# A nanobody against arsenate reductase

The target is arsenate reductase from Piscirickettsiaceae, or possibly one domain of it: MKHAIIYHNPRCSKSRQTRTLLEENGFEIEEVRYLDTPPTVEMMDTLCDLLGVAPTEIVRTGEAEFKALGLSLKDNATNRQAWLEILHQHPKLIQRPIVRIGDKAVIGRPPENVLSLF

The starting binder is a nanobody (VHH) of 126 residues: EVQLVESGGGLVQPGGSLRLSCAASGRTFSSGSMAWFRQAPGQEREFVAGIWLKYDFLLYADSVRGRFTNSRDNSKNTLYLQMNSLRAEDTAVYYCAALGGGSIFTTKQYLEYGYWGQGTLVTVSS

Computed backbone of the complex, before any changes:
């Protein structure tokens, strides 16, 4: 049985489209609703490694919360541990959906990116 | 027990510079945040600049980014605010504050800061 983990907000259309692609390809899906259960710093660290990105690359800078905290990617860009903690404390800032299959991950933007994990 | 004492305020011409100091005494807040707020007459305190001590993570309000620089000297337990290119709208009482938890700053939630200095007046006038 094929197993996939999706980190998402189910209200997001990209998240729904990505889930649909996984279901159509026979995956057993484990959902993580990261707004309800924010990923730990360790889990975010692992996901960034699997995605091949720095944490700043998955920050949603368009969120009102980003501006309200006074955050900027102009400052502290190389401070990995701080950004991981920020994403844990403020999960609305996490780019979604993130799909993990085994030791690989992609961001489902566009949703078809998950096809590369098959 | 933490006490915060600001110094370095004064009268300066537009375009001038000042450096504010905030000497913290007592226990070092290795996991907390410190910030500068300012208050002009008739206004609420507004966030100016901050540091999340655990990570040396620096934040600036948009109105001061590029003109003000926040820094600290760990050996002296002192936070500094270097203010350059000062403008009349920078006139305010400047307060040093420390956040009592492990959270990063909030620019809107000044009431979450549990420790405050007495303030130092900065007047920018031609």

Each chain is numbered sequentially, without an antibody numbering scheme. The site on the target consists of two helical segments, Lys67 to Leu69 and Gln81 to Gln89, together with the loop between them and the adjoining His90. All structures and binding changes described here are computed predictions, not experimental observations.

The starting binder approaches mainly through CDR2. Its Trp52 lies against the target's Ala82, Glu85 and Ile86, with Tyr55 and Phe57 on neighbouring surface. Binder Leu58 makes a backbone hydrogen bond to target Asn76, and binder Leu59 rests on target Leu71. From the framework, Arg65 forms a salt bridge with the target's Asp75.

Each trial alters the best design so far and is compared with it.

## The edges of the site

Trial 1 makes the substitution p.Phe105Glu in CDR3, where the phenylalanine only grazes the target's Leu69. With glutamate in place, the binder is predicted to outbind the starting design, and the substitution is carried forward. Glu105 lightly touches target Leu69 and His90. These faint contacts explain little, but a large, poorly buried aromatic ring may be a liability here.

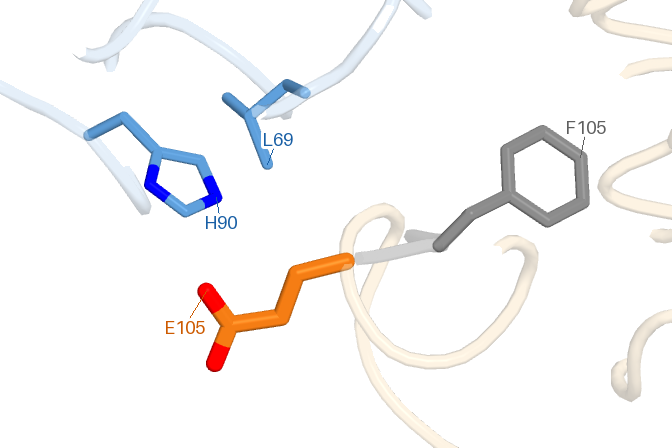
Binder p.Phe105Glu, with the old side chain in gray, the new one in orange, and target Leu69 and His90 in blue. Only one of the repeated predictions is pictured each time, with dashes for its possible hydrogen bonds; only those that persist from model to model count as bonds in the text.

Trial 2 introduces p.Asp56Leu in CDR2, replacing an aspartate that brushes the target's Asn76 and Asn79. With this change, the modelled binder grips the target about the same, and Asp56 stays. Leucine brushes the same residues. Elsewhere, binder Tyr55 gains a hydrogen bond to target Glu85, and binder Glu105 settles against target Leu69. Position 56 probably engages the target too little for its chemistry to matter much.

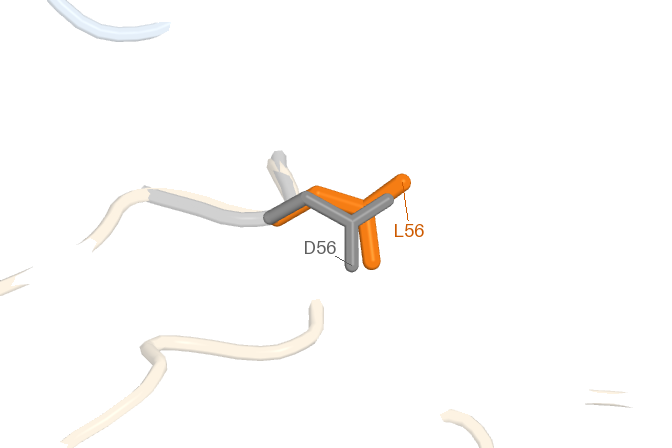
Binder p.Asp56Leu, with no target residue near enough to be drawn.

Trial 3 combines p.Leu59Thr/p.Ser103Gly. In CDR2, Leu59 now only skims the target's Leu69, Gly70 and Leu71, while Ser103 in CDR3 has a marginal contact with target Gln89. Given this pair, the model would expect essentially unaltered binding, and neither is kept. Thr59 rests on target Gly70, Gly103 makes no lasting contact, and binder Thr107 and Lys108 gain hydrogen bonds to the backbone of target Ala68. Both positions look peripheral, although opposing effects could cancel.

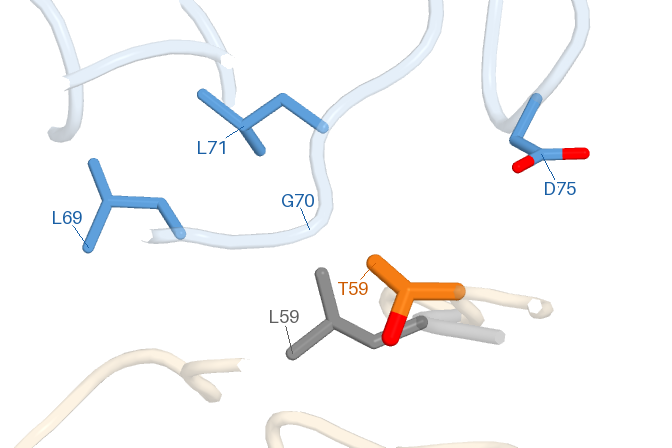
Binder p.Leu59Thr beside target Leu69, Gly70, Leu71 and Asp75.

## CDR2 against the helix from Gln81

Trial 4 tests p.Tyr55Asp. The tyrosine lies across the target's Gln81, Ala82 and Glu85 and makes a backbone hydrogen bond to target Asn79. When aspartate is tried, binding drops sharply, per the model, so Tyr55 stays. Asp55 preserves the backbone bond but packs only on Ala82, and it brings a negative charge close to Glu85. Binder Phe57 also loses its contact with target Asn79. A new salt bridge from binder Lys54 to target Glu85 apparently cannot make up for the missing ring and the likely repulsion.

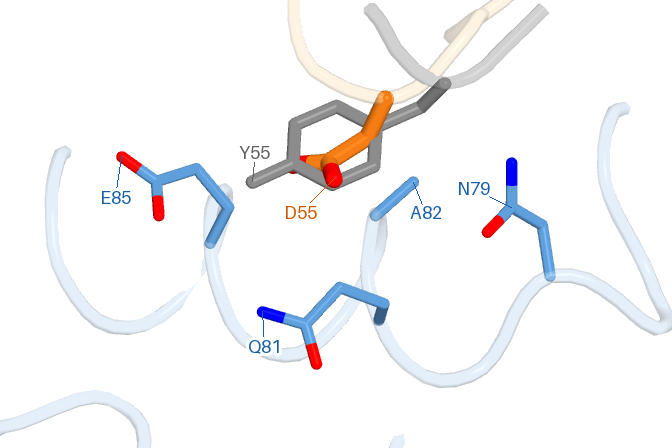
Binder p.Tyr55Asp with target Asn79, Gln81, Ala82 and Glu85.

Trial 5 places a positive charge at the same position with p.Tyr55Lys, replacing the ring that covers target Gln81, Ala82 and Glu85. The binder ends up binding far worse in the prediction, and the lysine is discarded. Lys55 retains the backbone bond to Asn79 and the contact with Ala82, but forms no salt bridge with Glu85. Binder Phe57 again slips off target Asn79, although binder Tyr60 gains a backbone hydrogen bond to target Asp75. Since either charge fares badly, loss of the ring is the likelier common cause.

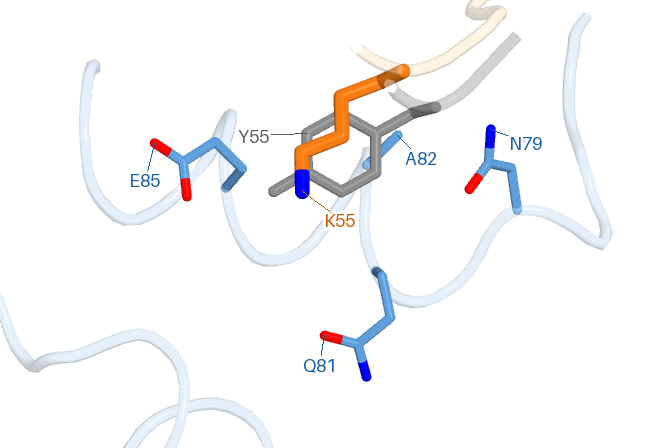
Binder p.Tyr55Lys with target Asn79, Gln81, Ala82 and Glu85.

Trial 6, p.Tyr55Glu, exchanges that same helix-covering tyrosine for an acid one carbon longer than aspartate. Incorporating it is expected to reduce affinity greatly, and it is not retained. Glu55 keeps the backbone bond and reaches target Gln81 and Ala82, but sits near the like charge of Glu85. Binder Trp52 loses target Ile86, and binder Phe57 loses target Asn79. The tyrosine thus seems both to cover the helix and to hold its aromatic neighbours in position.

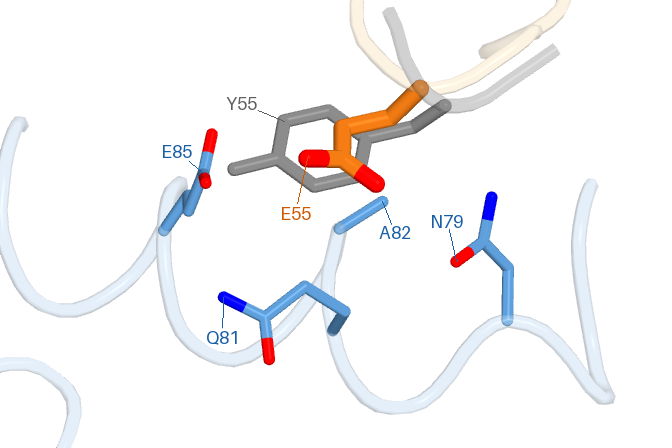
Binder p.Tyr55Glu with target Asn79, Gln81, Ala82 and Glu85.

Trial 7 makes p.Phe57Ala. This CDR2 phenylalanine nestles between the target's loop and helix, against Leu71, Asn76, Asn79, Ala82, Trp83 and Ile86. With alanine in place, the modelled binder appears to underperform the best design so far by a wide margin, so Phe57 remains. Ala57 makes only faint contact with Asn76, Asn79 and Ala82. A methyl group cannot reach the hydrophobic Leu71, Trp83 and Ile86, and probably leaves a cavity.

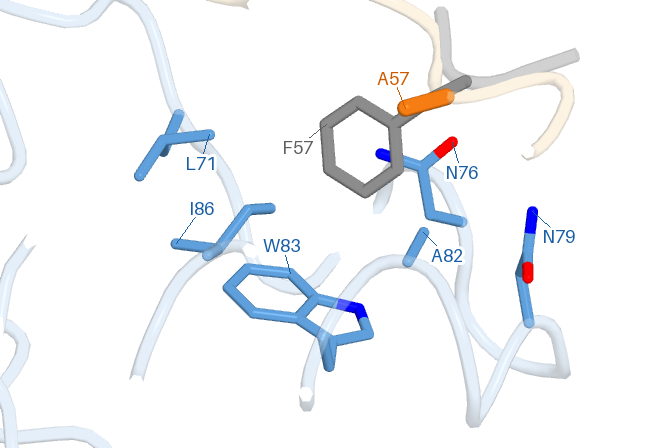
Binder p.Phe57Ala with target Leu71, Asn76, Asn79, Ala82, Trp83 and Ile86.

## Around Leu71 and the adjoining loop

Trial 8 returns to CDR3 with p.Glu105Ile, replacing the glutamate that lightly touches target Leu69 and His90. With isoleucine, the binder is predicted to grip the target about as well, and Glu105 stays. Ile105 just grazes Leu69. A negative charge is evidently not required, which suggests that trial 1 owes more to removing phenylalanine than to adding an acid.

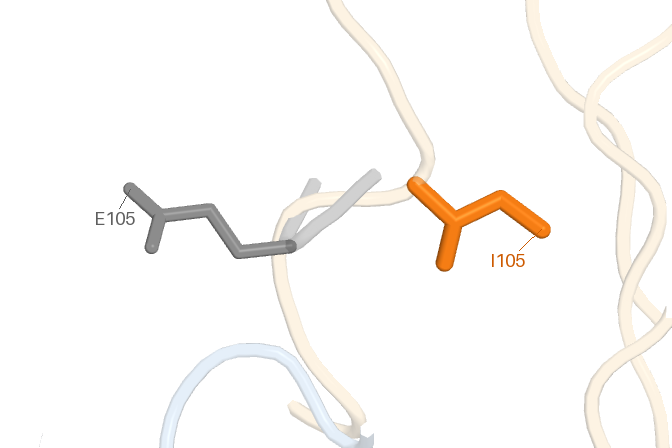
Binder p.Glu105Ile, with the old binder laid onto the new pose and no target residue near enough to be drawn.

Trial 9 pairs p.Trp52Met/p.Leu59Gly in CDR2. The tryptophan lies on target Glu85 and Ile86, and the leucine skims target Leu69, Gly70 and Leu71. Given both substitutions, the model would expect greatly diminished binding, and neither is kept. Met52 has no persistent contact, Gly59 scarcely reaches Gly70, and binder Phe57 loses target Asn79. The missing indole ring is a plausible cause, but glycine may also loosen the backbone, and the effects cannot be separated.

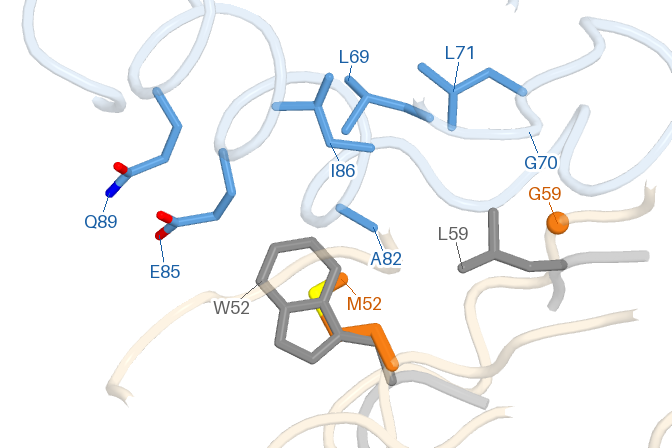
Binder p.Trp52Met/p.Leu59Gly with target Leu69, Gly70, Leu71, Ala82, Glu85, Ile86 and Gln89.

Trial 10 tests p.Leu58Val, at a CDR2 residue that meets the target through a backbone hydrogen bond to Asn76. When valine is tried, binding rises, per the model, and Val58 joins Glu105 in the best design so far. The backbone bond is unchanged, so the contacts do not explain the gain. Valine favors an extended backbone and might steady this strand.

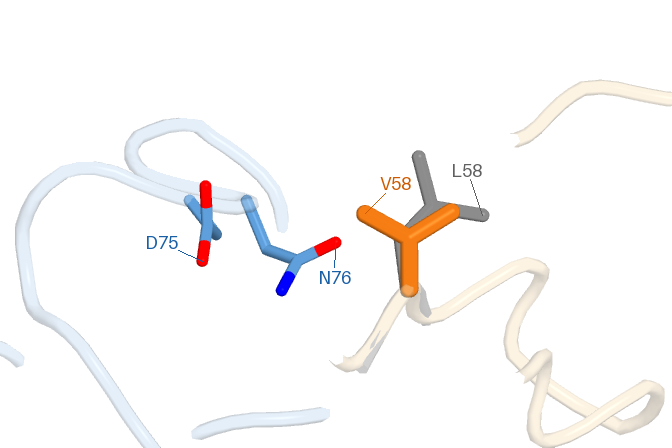
Binder p.Leu58Val beside target Asp75 and Asn76.

Trial 11 combines p.Phe57Tyr/p.Leu59Asp. Phe57 fills the hollow lined by target Leu71, Trp83 and Ile86, while Leu59 lightly touches target Leu69 to Leu71. With this pair, the binder ends up binding worse in the model, and both are dropped. Tyr57 hydrogen-bonds to target Asn76 but loses Leu71, and Asp59 approaches the like charge of target Asp75. Binder Arg65 parts from target Gly70 and Ser72, and binder Ile104 from target Ile86. New contacts, including a salt bridge from binder Asp62 to target Lys74, seem not to compensate. The added hydroxyl, the added charge or both could be responsible.

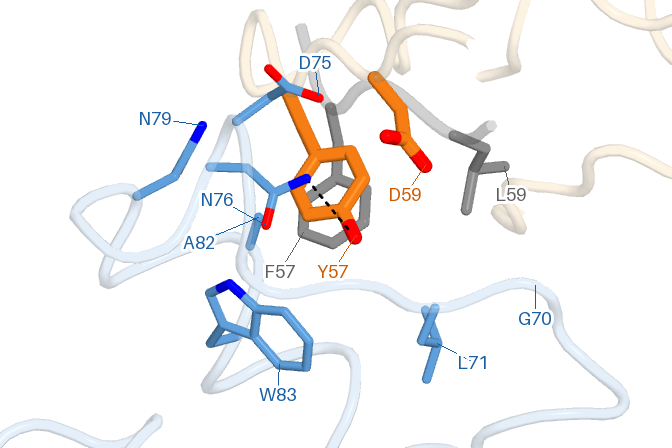
Binder p.Phe57Tyr/p.Leu59Asp with target Gly70, Leu71, Asp75, Asn76, Asn79, Ala82 and Trp83.

## CDR3 and its CDR2 neighbours

Trial 12 makes p.Trp52Asn/p.Glu105Leu. Trp52 rests on target Glu85 and Ile86, and Glu105 now hydrogen-bonds to target His90. Incorporating both is predicted to reduce affinity, so neither is carried forward. Asn52 makes no sustained contact, whereas Leu105 packs against target Leu69, Leu71, Ile86 and His90. Binder Ile104 also gains target Ala82 and Glu85, and binder Leu59 settles on target Leu71. As in trial 9, losing tryptophan may be the main cost, though neither trial isolates it.

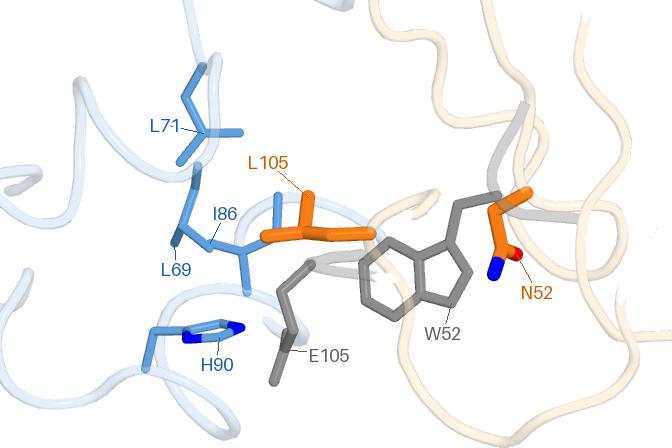
Binder p.Trp52Asn/p.Glu105Leu, with the old binder laid onto the new pose, beside target Leu69, Leu71, Ile86 and His90.

Trial 13 introduces p.Thr107Ile/p.Lys108Arg in CDR3. Thr107 has no consistent target contact, and Lys108 hydrogen-bonds to the backbone of target Ala68. With both in place, the binder is predicted to outbind the best design so far, and both are carried forward. Arg108 keeps that bond and also lies against target Gly70, while Ile107 remains off the target. Binder Leu59 and Ile104 both gain packing on target Leu71. Arginine's flat guanidinium group may suit the exposed backbone, and isoleucine may help shape CDR3, but the credit belongs to the pair.

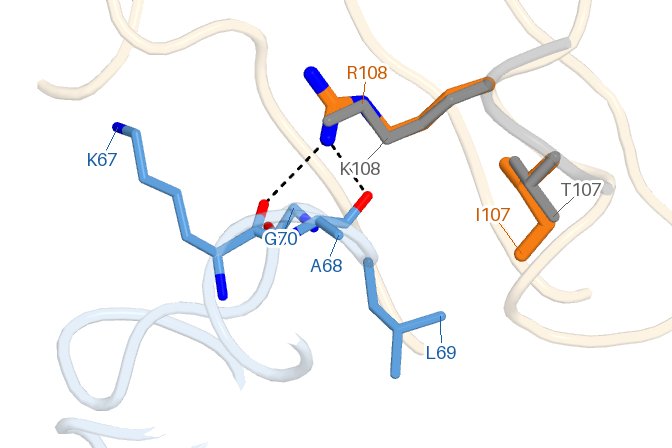
Binder p.Thr107Ile/p.Lys108Arg beside target Lys67, Ala68, Leu69 and Gly70.

Trial 14 tests p.Leu59Ile, where the leucine now rests on target Leu71. With isoleucine, the modelled binder grips the target about the same, and Leu59 stays. Ile59 touches both Gly70 and Leu71, and binder Glu105 gains packing on target His90. Either aliphatic shape seems adequate for this patch.

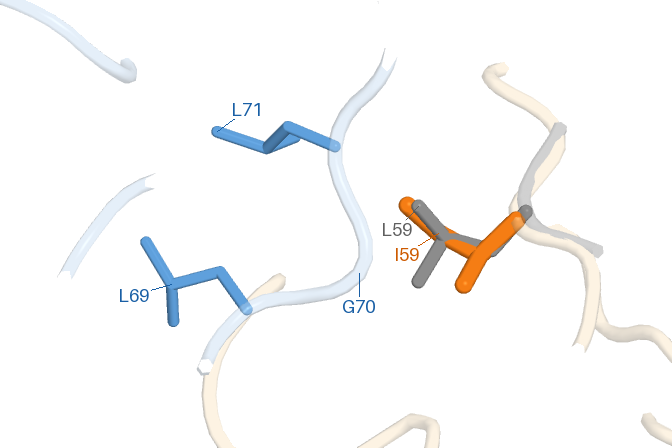
Binder p.Leu59Ile beside target Leu69, Gly70 and Leu71.

Trial 15 repeats p.Tyr55Lys in the current design, whose tyrosine still covers target Gln81, Ala82 and Glu85. Given lysine, the model would expect diminished binding, though less severely than in trial 5, and Tyr55 is retained. Lys55 keeps the backbone bond to Asn79 and packs on Ala82 and Glu85, again without a salt bridge. Binder Trp52 loses target Ile86, and binder Phe57 loses target Asn79. Added contacts from binder Asp56 and Glu105 apparently do not replace the ring's support.

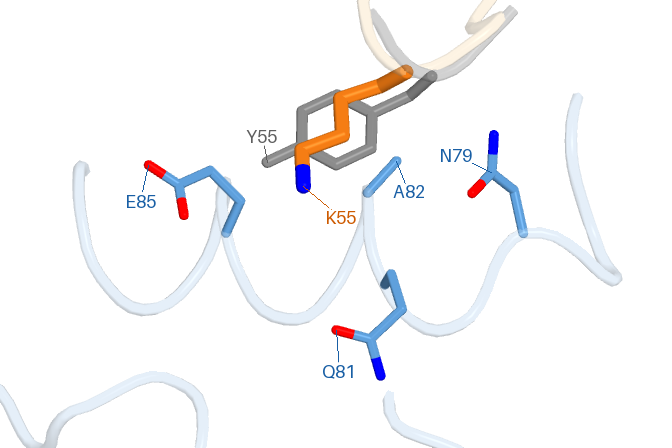
Binder p.Tyr55Lys with target Asn79, Gln81, Ala82 and Glu85.

Trial 16, p.Glu105Phe, restores the starting residue in place of the glutamate that hydrogen-bonds to target His90. When phenylalanine is tried, binding drops, per the model, so Glu105 stays. Phe105 packs on target Leu69 but cannot make that hydrogen bond, and binder Ile104 shifts from target Leu71 to Leu69 and His90. Because isoleucine is tolerated in trial 8, an awkwardly placed ring may matter more than the lost bond.

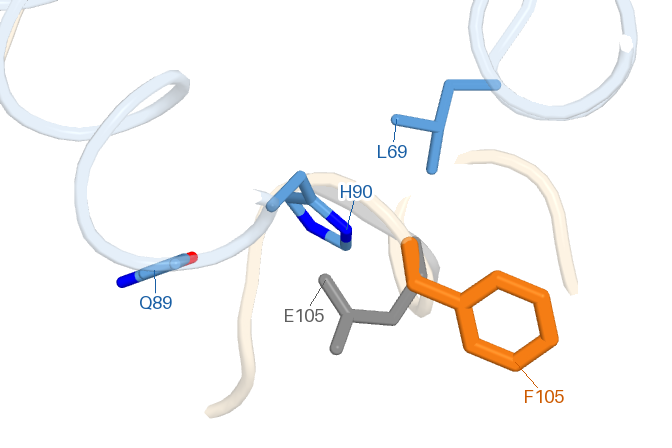
Binder p.Glu105Phe with target Leu69, Gln89 and His90.

## The assembled interface

The best design overall comes from trial 13 and carries p.Leu58Val/p.Phe105Glu/p.Thr107Ile/p.Lys108Arg. It is predicted to bind far better than the starting design, with a confidently modelled interface.

Its sequence is: EVQLVESGGGLVQPGGSLRLSCAASGRTFSSGSMAWFRQAPGQEREFVAGIWLKYDFVLYADSVRGRFTNSRDNSKNTLYLQMNSLRAEDTAVYYCAALGGGSIETIRQYLEYGYWGQGTLVTVSS

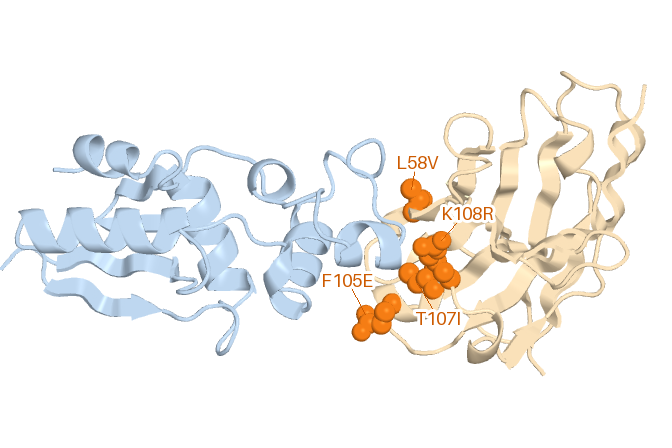
The whole final complex, with the target in pale blue, the binder in pale orange, and side chains that differ from the start as orange spheres.

The predictions favor an aromatic core in the binder's CDR2. Phe57 fills the hollow at target Leu71, Trp83 and Ile86, and Tyr55 covers target Gln81, Ala82 and Glu85. Trp52 lies on target Glu85 and Ile86 and also seems worth preserving, although it is only ever replaced alongside another residue.

Around this core, the model favors valine over leucine at binder position 58 and accepts leucine or isoleucine at 59. In CDR3, it favors Ile107 and Arg108 together, with the arginine bonded to the backbone of target Ala68, and Glu105 beside target His90. Binder Ile104 packs on target Leu71 and Ile86, while framework Asp62 and Arg65 form salt bridges with target Lys67 and Asp75, respectively, though these three binder positions are untested.

The predictions argue against a charged residue in place of binder Tyr55, a small side chain at 57 and phenylalanine at 105. More tentatively, they also disfavor placing an acid close to the target's Asp75 or Glu85.